The target was a bacterial protein containing a DUF6855 domain. Its binding site was largely helical, mixing hydrophobic and charged side chains, with further residues supplied by loops and strands.

Target sequence: MIQKLYTPSKRKTFHFGFSLDDEFITITTEKGYEHQYLKRALEDLYLWLWEEKQGGWVFLGSTGEENTPQPETVEAWARAKENPIGGFYGITAGRKGRFSSYIPSILEFQGFAEIENKSQNIRMRALSA

Starting binder, a nanobody: QVQLQESGGGLVQPGGSLRLSCIASGRVSFAPLRGWFRQVPGKERTFVSGISFILEKTYYVNSVKGRFTISRDRAKNTVYLQMNSLKPEDTAVYYCAALDISEPQLYWGQGTQVTVSS

Predicted structure:
């Protein structure tokens, strides 16, 4: 199944689907670029938002793999040595970053998270509903 | 169809203990992430404790660490929440939850009332 969603900023759209082996989330941007992330990221992020952040708000901090993300952001967590897989959830060479441009929107679409979009700072929190 | 059934709620004095049980059946029995949330009237459900069968890891909100213990019985497909040293602040409806991110689907039980009153 392929779904079309807006990025958290609402400025761009993307399509997402699951790989045939059910191991990856495949993202296709408006310009046709492809990103892949480990599918387990959805569960790992959801649990982290609850256990470590206790349902509180967390800034997204989206940036490319070449840039250091701001501490305490979803982007920083998604590539941190301390996360459940010990590194980047993104697996596409040259496009391992920008996790928080896509994955938070998928959790929101699934009903597991809420995204708050303000002009400078976008943040998310886990939902129980 | 899919089903989660809680039991073990009740009225207890401060400092007392209760054990909640949650039996999963049908498709829900395959969901590898289980947990407990609680809800006070007028507020959102909040996370209490979780257990991942795949990672073999337990999770707790800070306010219950050291007092509550989540566990499972694999043979009975049951998850327990042992609640010790109960406080009036623990008064809530407790919901069993199961998550299958692959569907995706989040399943809820009907809830069981826990009342801690002096």
């Amino acid at each position: 199944m392929i779904q079309k969603l807006y990025t958290p900023s609402k400025r761009k759209t993307f399509h997402f689907g699951f790989s045939l082996d059910d191991e990856f989330i495949t993202i296709t941007t408006e310009k046709g670029y492809e990103h892949q992330y480990l599918k387990r990221a959805l569960e790992d992020l959801y649990l982290w938002l609850w256990e470590e952040k206790q349902g509180g708000w967390v800034f997204l901090g989206s940036t490319g793999e070449e840039n250091t993300p701001q501490p305490e952001t979803v982007e920083a967590w998604a590539r941190a040595k301390e996360n459940p897989i010990g590194g980047f959830y993104g697996i596409t060479a040259g496009r391992k970053g920008r996790f928080s441009s896509y994955i938070p929107s998928i959790l929101e679409f699934q009903g597991f998270a809420e995204i708050e979009n303000k002009s400078q700072n976008i943040r998310m929190r886990a939902l129980s509903a | 169809q899919v089903q989660l059934q809680e039991s073990g709620g009740g009225l207890v004095q401060p400092g007392g203990s209760l054990r909640l049980s949650c039996i999963a059946s049908g498709r829900v029995s395959f969901a590898p992430l289980r947990g407990w949330f609680r809800q006070v009237p007028g507020k959102e459900r909040t996370f209490v404790s979780g257990i991942s069968f795949i990672l073999e890891k337990t999770y707790y909100v800070n306010s219950v660490k050291g007092r509550f213990t989540i566990s499972r019985d694999r043979a009975k497909n049951t998850v327990y929440l042992q609640m010790n040293s109960l406080k009036p602040e623990d008064t809530a409806v407790y919901y069993c939850a199961a998550l299958d991110i692959s569907e995706p689907q989040l399943y809820w039980g009907q809830g069981t009332q826990v009342t801690v009153s002096s």

Every structure and outcome here was computed, and none was measured in a laboratory. Numbering runs sequentially along each chain, without an antibody scheme. Each design added mutations to the baseline, the best binder so far, and was compared with it.

## Design 1: L99Y + I101R + S102D

Predicted binding was reduced by L99Y + I101R + S102D, all in CDR3. Binder Leu99 had rested against target Tyr46 and Phe112, and Ile101 against target Leu42, Glu43 and Phe112, while Ser102 only grazed the surface. The variant could not be placed reliably. Added bulk and charge may have disturbed this mostly hydrophobic patch, though no single mutation could be blamed.

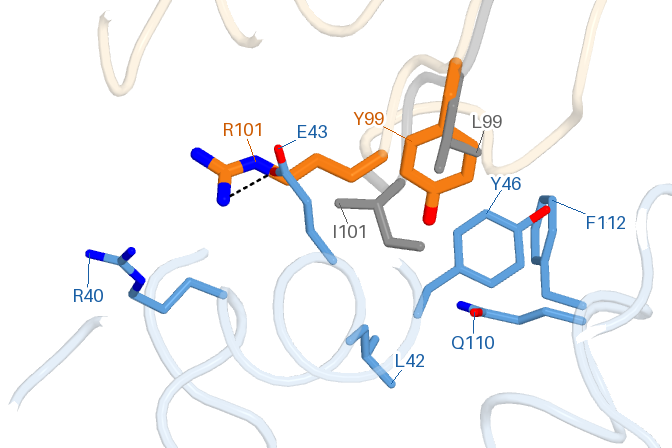
I101R and L99Y near target Leu42, Glu43, Tyr46 and Phe112, with old side chains gray, new ones orange and target residues blue. Each close-up shows one of several predicted models, with close polar atoms joined by dashes; some don't hold up in repeat predictions, and the text doesn't count them.

## Design 2: L33G + I101V + L106Y

The combination L33G + I101V + L106Y underperformed in silico. In the binder's CDR1, Leu33 had covered target Glu43 and Leu47, while CDR3 residues Ile101 and Leu106 shared target Phe112. Glycine removed a side chain, valine shortened one and tyrosine enlarged another. Without a dependable binding arrangement, their separate effects remained unknown.

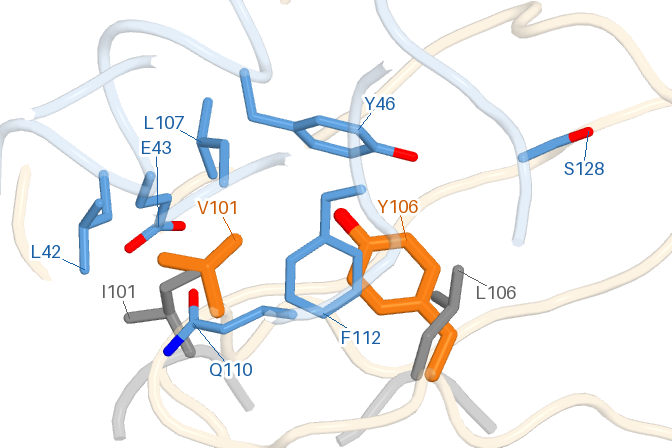
I101V and L106Y near target Leu42, Glu43 and Phe112.

## Design 3: L55F + Y59N + L106F

L55F + Y59N + L106F had a negative predicted effect. In CDR2, Leu55 had only brushed target Arg40, whereas Tyr59 lay against target Leu47 and Glu51. No trustworthy complex emerged. Losing the tyrosine ring could have been responsible, as could fitting a larger phenylalanine at either of the other positions.

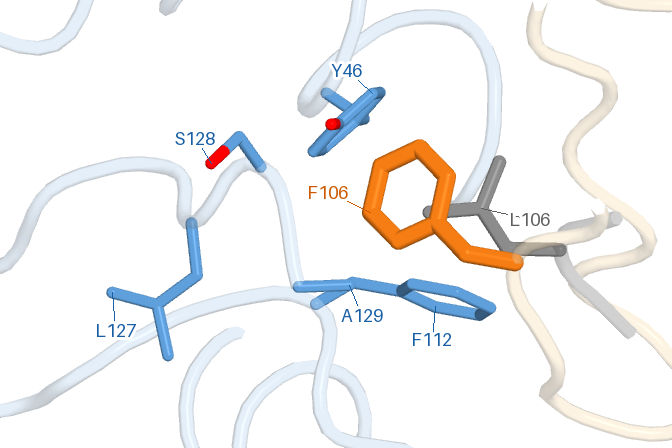
L106F near target Tyr46, Phe112 and Ser128.

## Design 4: I101E

On its own, I101E reduced predicted binding, so the starting nanobody remained the baseline. The new contacts were uncertain, but the old ones suggested a cause. A carboxylate replacing isoleucine would have to shed water beside target Leu42 and Phe112 while facing the like charge of target Glu43.

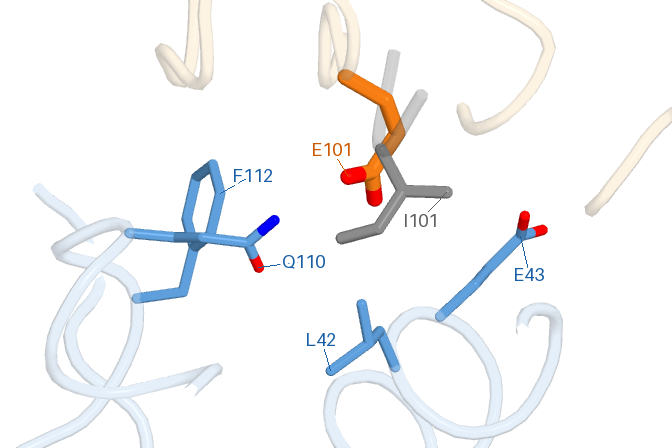
I101E near target Leu42, Glu43, Gln110 and Phe112.

## Design 5: L33V + L55D

With L33V + L55D, predicted binding was greatly improved, and this design became the baseline. Binder Val33 kept leucine's contacts with target Glu43 and Leu47. Binder Asp55 turned a marginal contact with target Arg40 into a salt bridge, a pairing of opposite charges.

Elsewhere, binder Phe47, Ile54 and Lys57 gained contacts with target Leu47, Arg40 and Pro84, respectively, although binder Trp108 lost its hydrogen bond to the backbone of target Ser128. The salt bridge was a plausible source of the gain, but this design did not separate the two mutations.

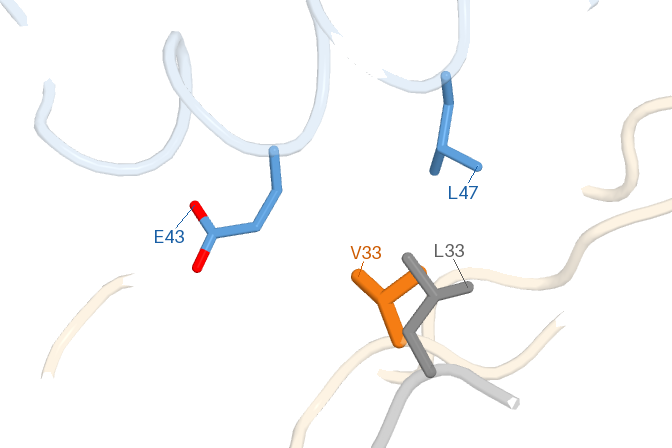
L33V beside target Glu43 and Leu47.

## Design 6: S52R + Y59G + L106G

S52R + Y59G + L106G fell far below the new baseline in silico and yielded no reliable placement. The glycines removed side chains that had met target Leu47, Glu51, Phe112 and Ser128. Arginine may also have been too large where binder Ser52 had just reached target Leu47.

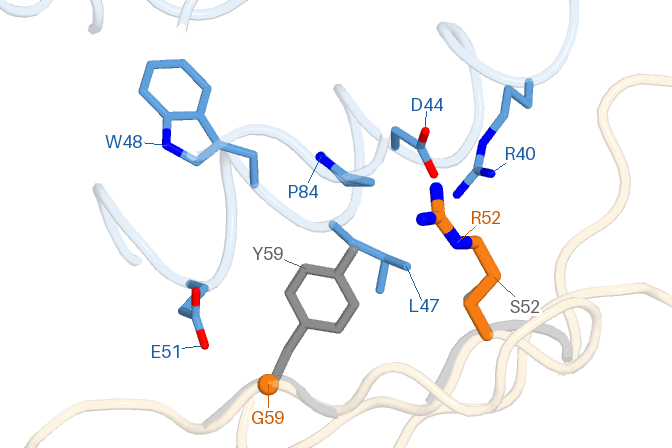
Y59G and S52R, overlaid on the earlier design's pose, near target Asp44, Leu47 and Glu51.

## Design 7: V33Y + I101W + Q105D

The predicted effect of V33Y + I101W + Q105D was strongly negative. Binder Tyr33 kept valine's contacts and added a hydrogen bond to target Asp44, while Asp105, like the glutamine before it, only skimmed target Phe112. Binder Trp101 spread onto target Leu107 and Gln110 but lost a backbone hydrogen bond to the latter, and binder Pro104 lost its packing against target Phe112. The larger rings may have displaced CDR3, although the contacts did not fully explain so large a drop.

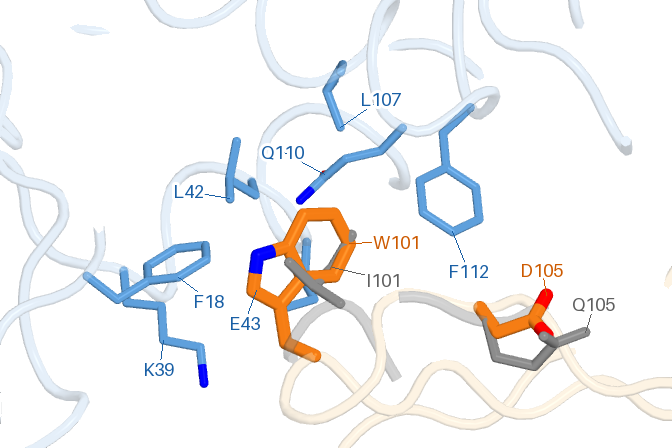
I101W and Q105D near target Leu42, Leu107, Gln110 and Phe112.

## Design 8: D55K

D55K sharply reduced predicted binding. It put a positive side chain where aspartate had paired with the positive target Arg40. Attraction probably gave way to repulsion, though the modelled complex was too uncertain to show this.

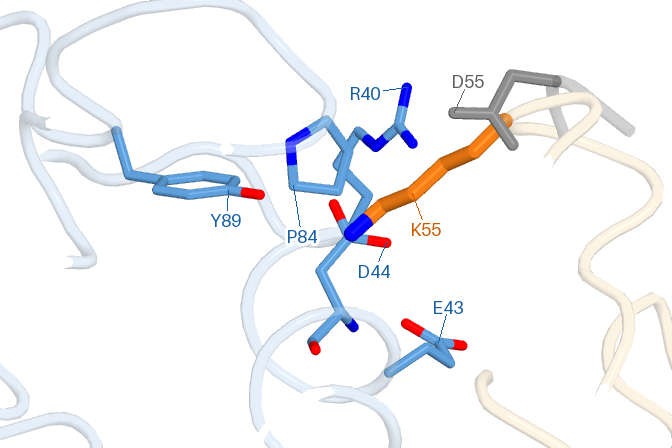
D55K, overlaid on the earlier design's pose, near target Arg40, Asp44 and Pro84.

## Design 9: D55N

D55N underperformed by a wide margin in silico. The salt bridge disappeared, leaving binder Asn55 in only faint contact with target Arg40 and Pro84. Asparagine has nearly the shape of aspartate but is neutral, so this comparison pointed to the charge itself as the valuable feature.

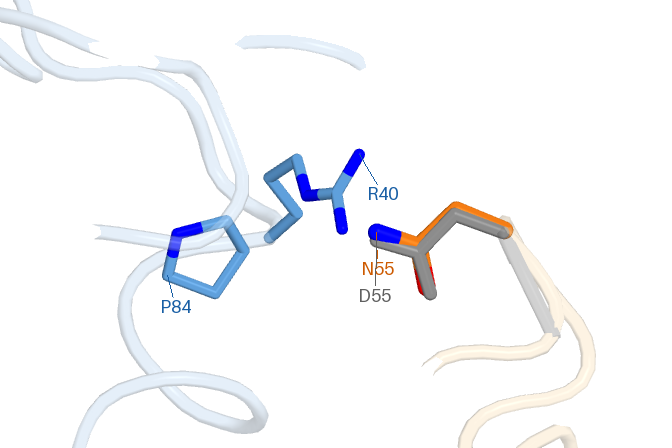
D55N beside target Arg40 and Pro84.

## Design 10: L99G

Predicted binding was greatly reduced by L99G. Leucine had lain against target Tyr46 and Phe112, whereas glycine made no lasting contact. Binder Pro104 also lost its hold on target Phe112, suggesting that Leu99 both covered the aromatic patch and supported the rest of CDR3.

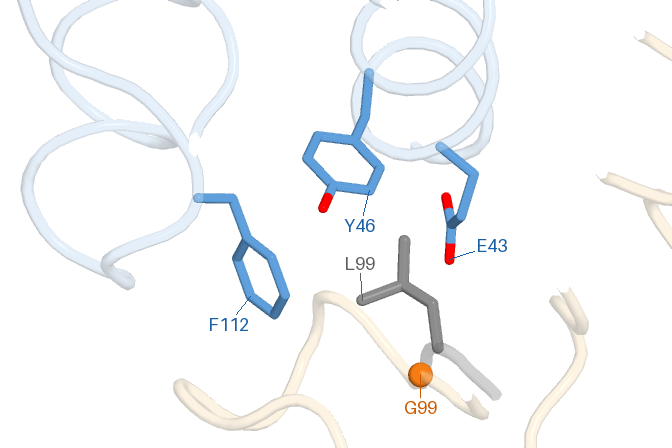
L99G near target Glu43, Tyr46 and Phe112.

## Design 11: G50P + D55P + S102T

G50P + D55P + S102T had a large negative predicted effect, and the binder's position became uncertain. Proline at 55 could not keep the salt bridge to target Arg40, and either proline may have strained CDR2. Whether threonine preserved the hydrogen bond from binder Ser102 to target Lys39 could not be determined.

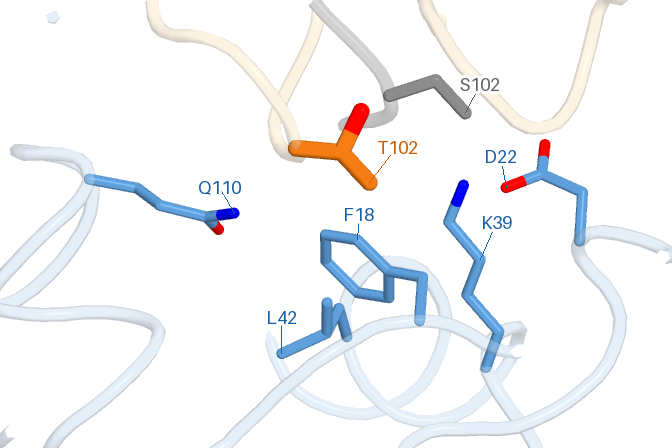
S102T near target Phe18, Asp22 and Lys39.

## Design 12: D55I

D55I underperformed in silico, though less severely than the other replacements of Asp55. Isoleucine leaned against target Arg40 without a salt bridge. Binder Ser52 gained a hydrogen bond to target Glu43, but binder Phe47, Ile54 and Lys57 lost the contacts acquired in design 5. Nonpolar packing apparently made up for only part of the missing charge, and Asp55 stayed.

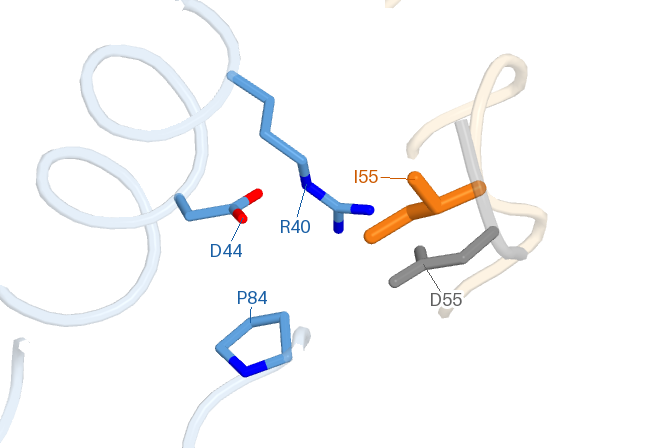
D55I near target Arg40, Asp44 and Pro84.

## Design 13: P104G

P104G improved predicted binding and was carried forward. Proline had sat against target Gln110 and Phe112, which glycine scarcely reached. The gains appeared elsewhere: binder Pro32 met target Glu43, and binder Ile101 added a backbone hydrogen bond to that glutamate and a contact with target Tyr46. Removing proline's rigid ring may have let CDR3 settle more favorably.

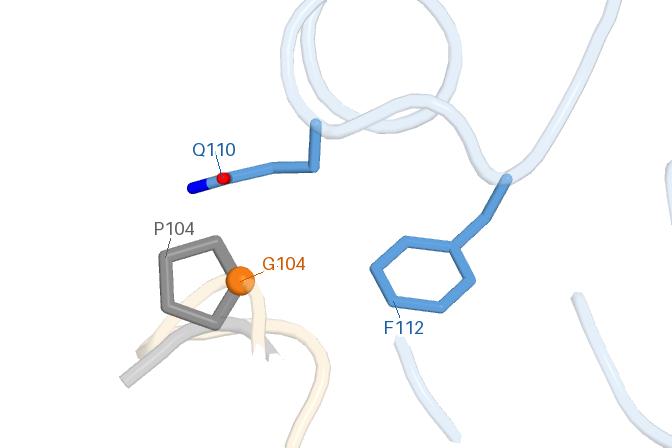
P104G beside target Gln110 and Phe112.

## Design 14: S29D + I54D + L106R

Predicted binding was essentially unchanged by S29D + I54D + L106R, and the mutations were not kept. Binder position 29 still had no stable contact, while Asp54 added a salt bridge to target Arg40. Binder Arg106 stayed against target Phe112 and hydrogen-bonded to the target backbone at Gly111, Leu127 and Ser128.

In exchange, binder Ile101 and Trp108 lost packing against target Leu107 and Ser128, respectively. These losses, with the cost of stripping water from charged groups, may have offset the new bonds.

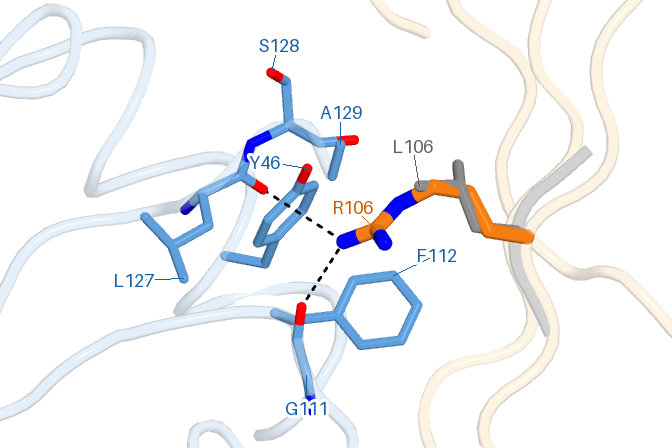
L106R near target Gly111, Phe112, Leu127 and Ser128.

## Design 15: K57R + I101V + L106S

K57R + I101V + L106S outperformed the baseline in silico and replaced it. Binder Arg57 remained against target Pro84 and added a hydrogen bond to the backbone of target Glu82. Binder Val101 kept all of isoleucine's contacts, while Ser106 still met target Phe112 and bonded to the backbone of target Ala129.

Binder Glu44 formed a salt bridge with target Arg125, and binder Ser102 traded contacts with target Phe18 and Lys39 for hydrogen bonds to target Glu43. Adding polar bonds while preserving the central packing probably helped, but credit could not be assigned to one mutation.

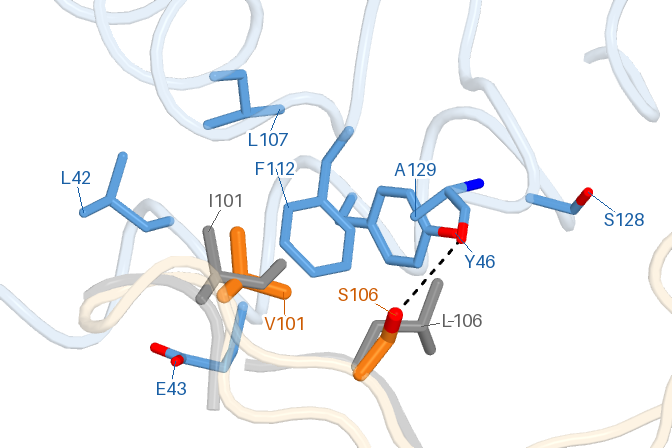
I101V and L106S near target Leu42, Tyr46, Phe112 and Ala129.

## The resulting interface

Design 15 was the best overall, carrying L33V + L55D + K57R + I101V + P104G + L106S. Its interface was modelled with confidence, and predicted binding was greatly improved over the start.

Final sequence: QVQLQESGGGLVQPGGSLRLSCIASGRVSFAPVRGWFRQVPGKERTFVSGISFIDERTYYVNSVKGRFTISRDRAKNTVYLQMNSLKPEDTAVYYCAALDVSEGQSYWGQGTQVTVSS

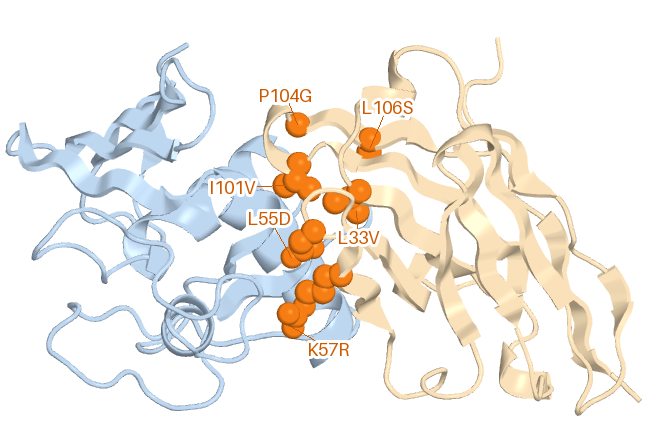
The final complex, with the target pale blue, the binder pale orange and side chains that differ from the start as orange spheres.

The predictions favored aspartate at binder position 55, facing target Arg40, and medium-sized aliphatic side chains in CDR3: leucine at 99 and valine or isoleucine at 101, covering target Leu42, Tyr46 and Phe112. Around these, binder Val33 and Tyr59 lay against target Leu47, and framework Phe37 and Phe47 against target Trp50. Flexible glycine was preferred to proline at binder position 104, while the hydrogen-bond donors Arg57 and Ser106 were favored as part of a combination.

The predictions argued against neutral or positive residues at binder position 55, glycine at 99 and glutamate at 101. Less directly, they disfavored bulky rings at 33 and 101 and the loss of Tyr59. Extra contacts alone were no guarantee of a better prediction, and every favored design kept both the charge pair and the hydrophobic core of the interface.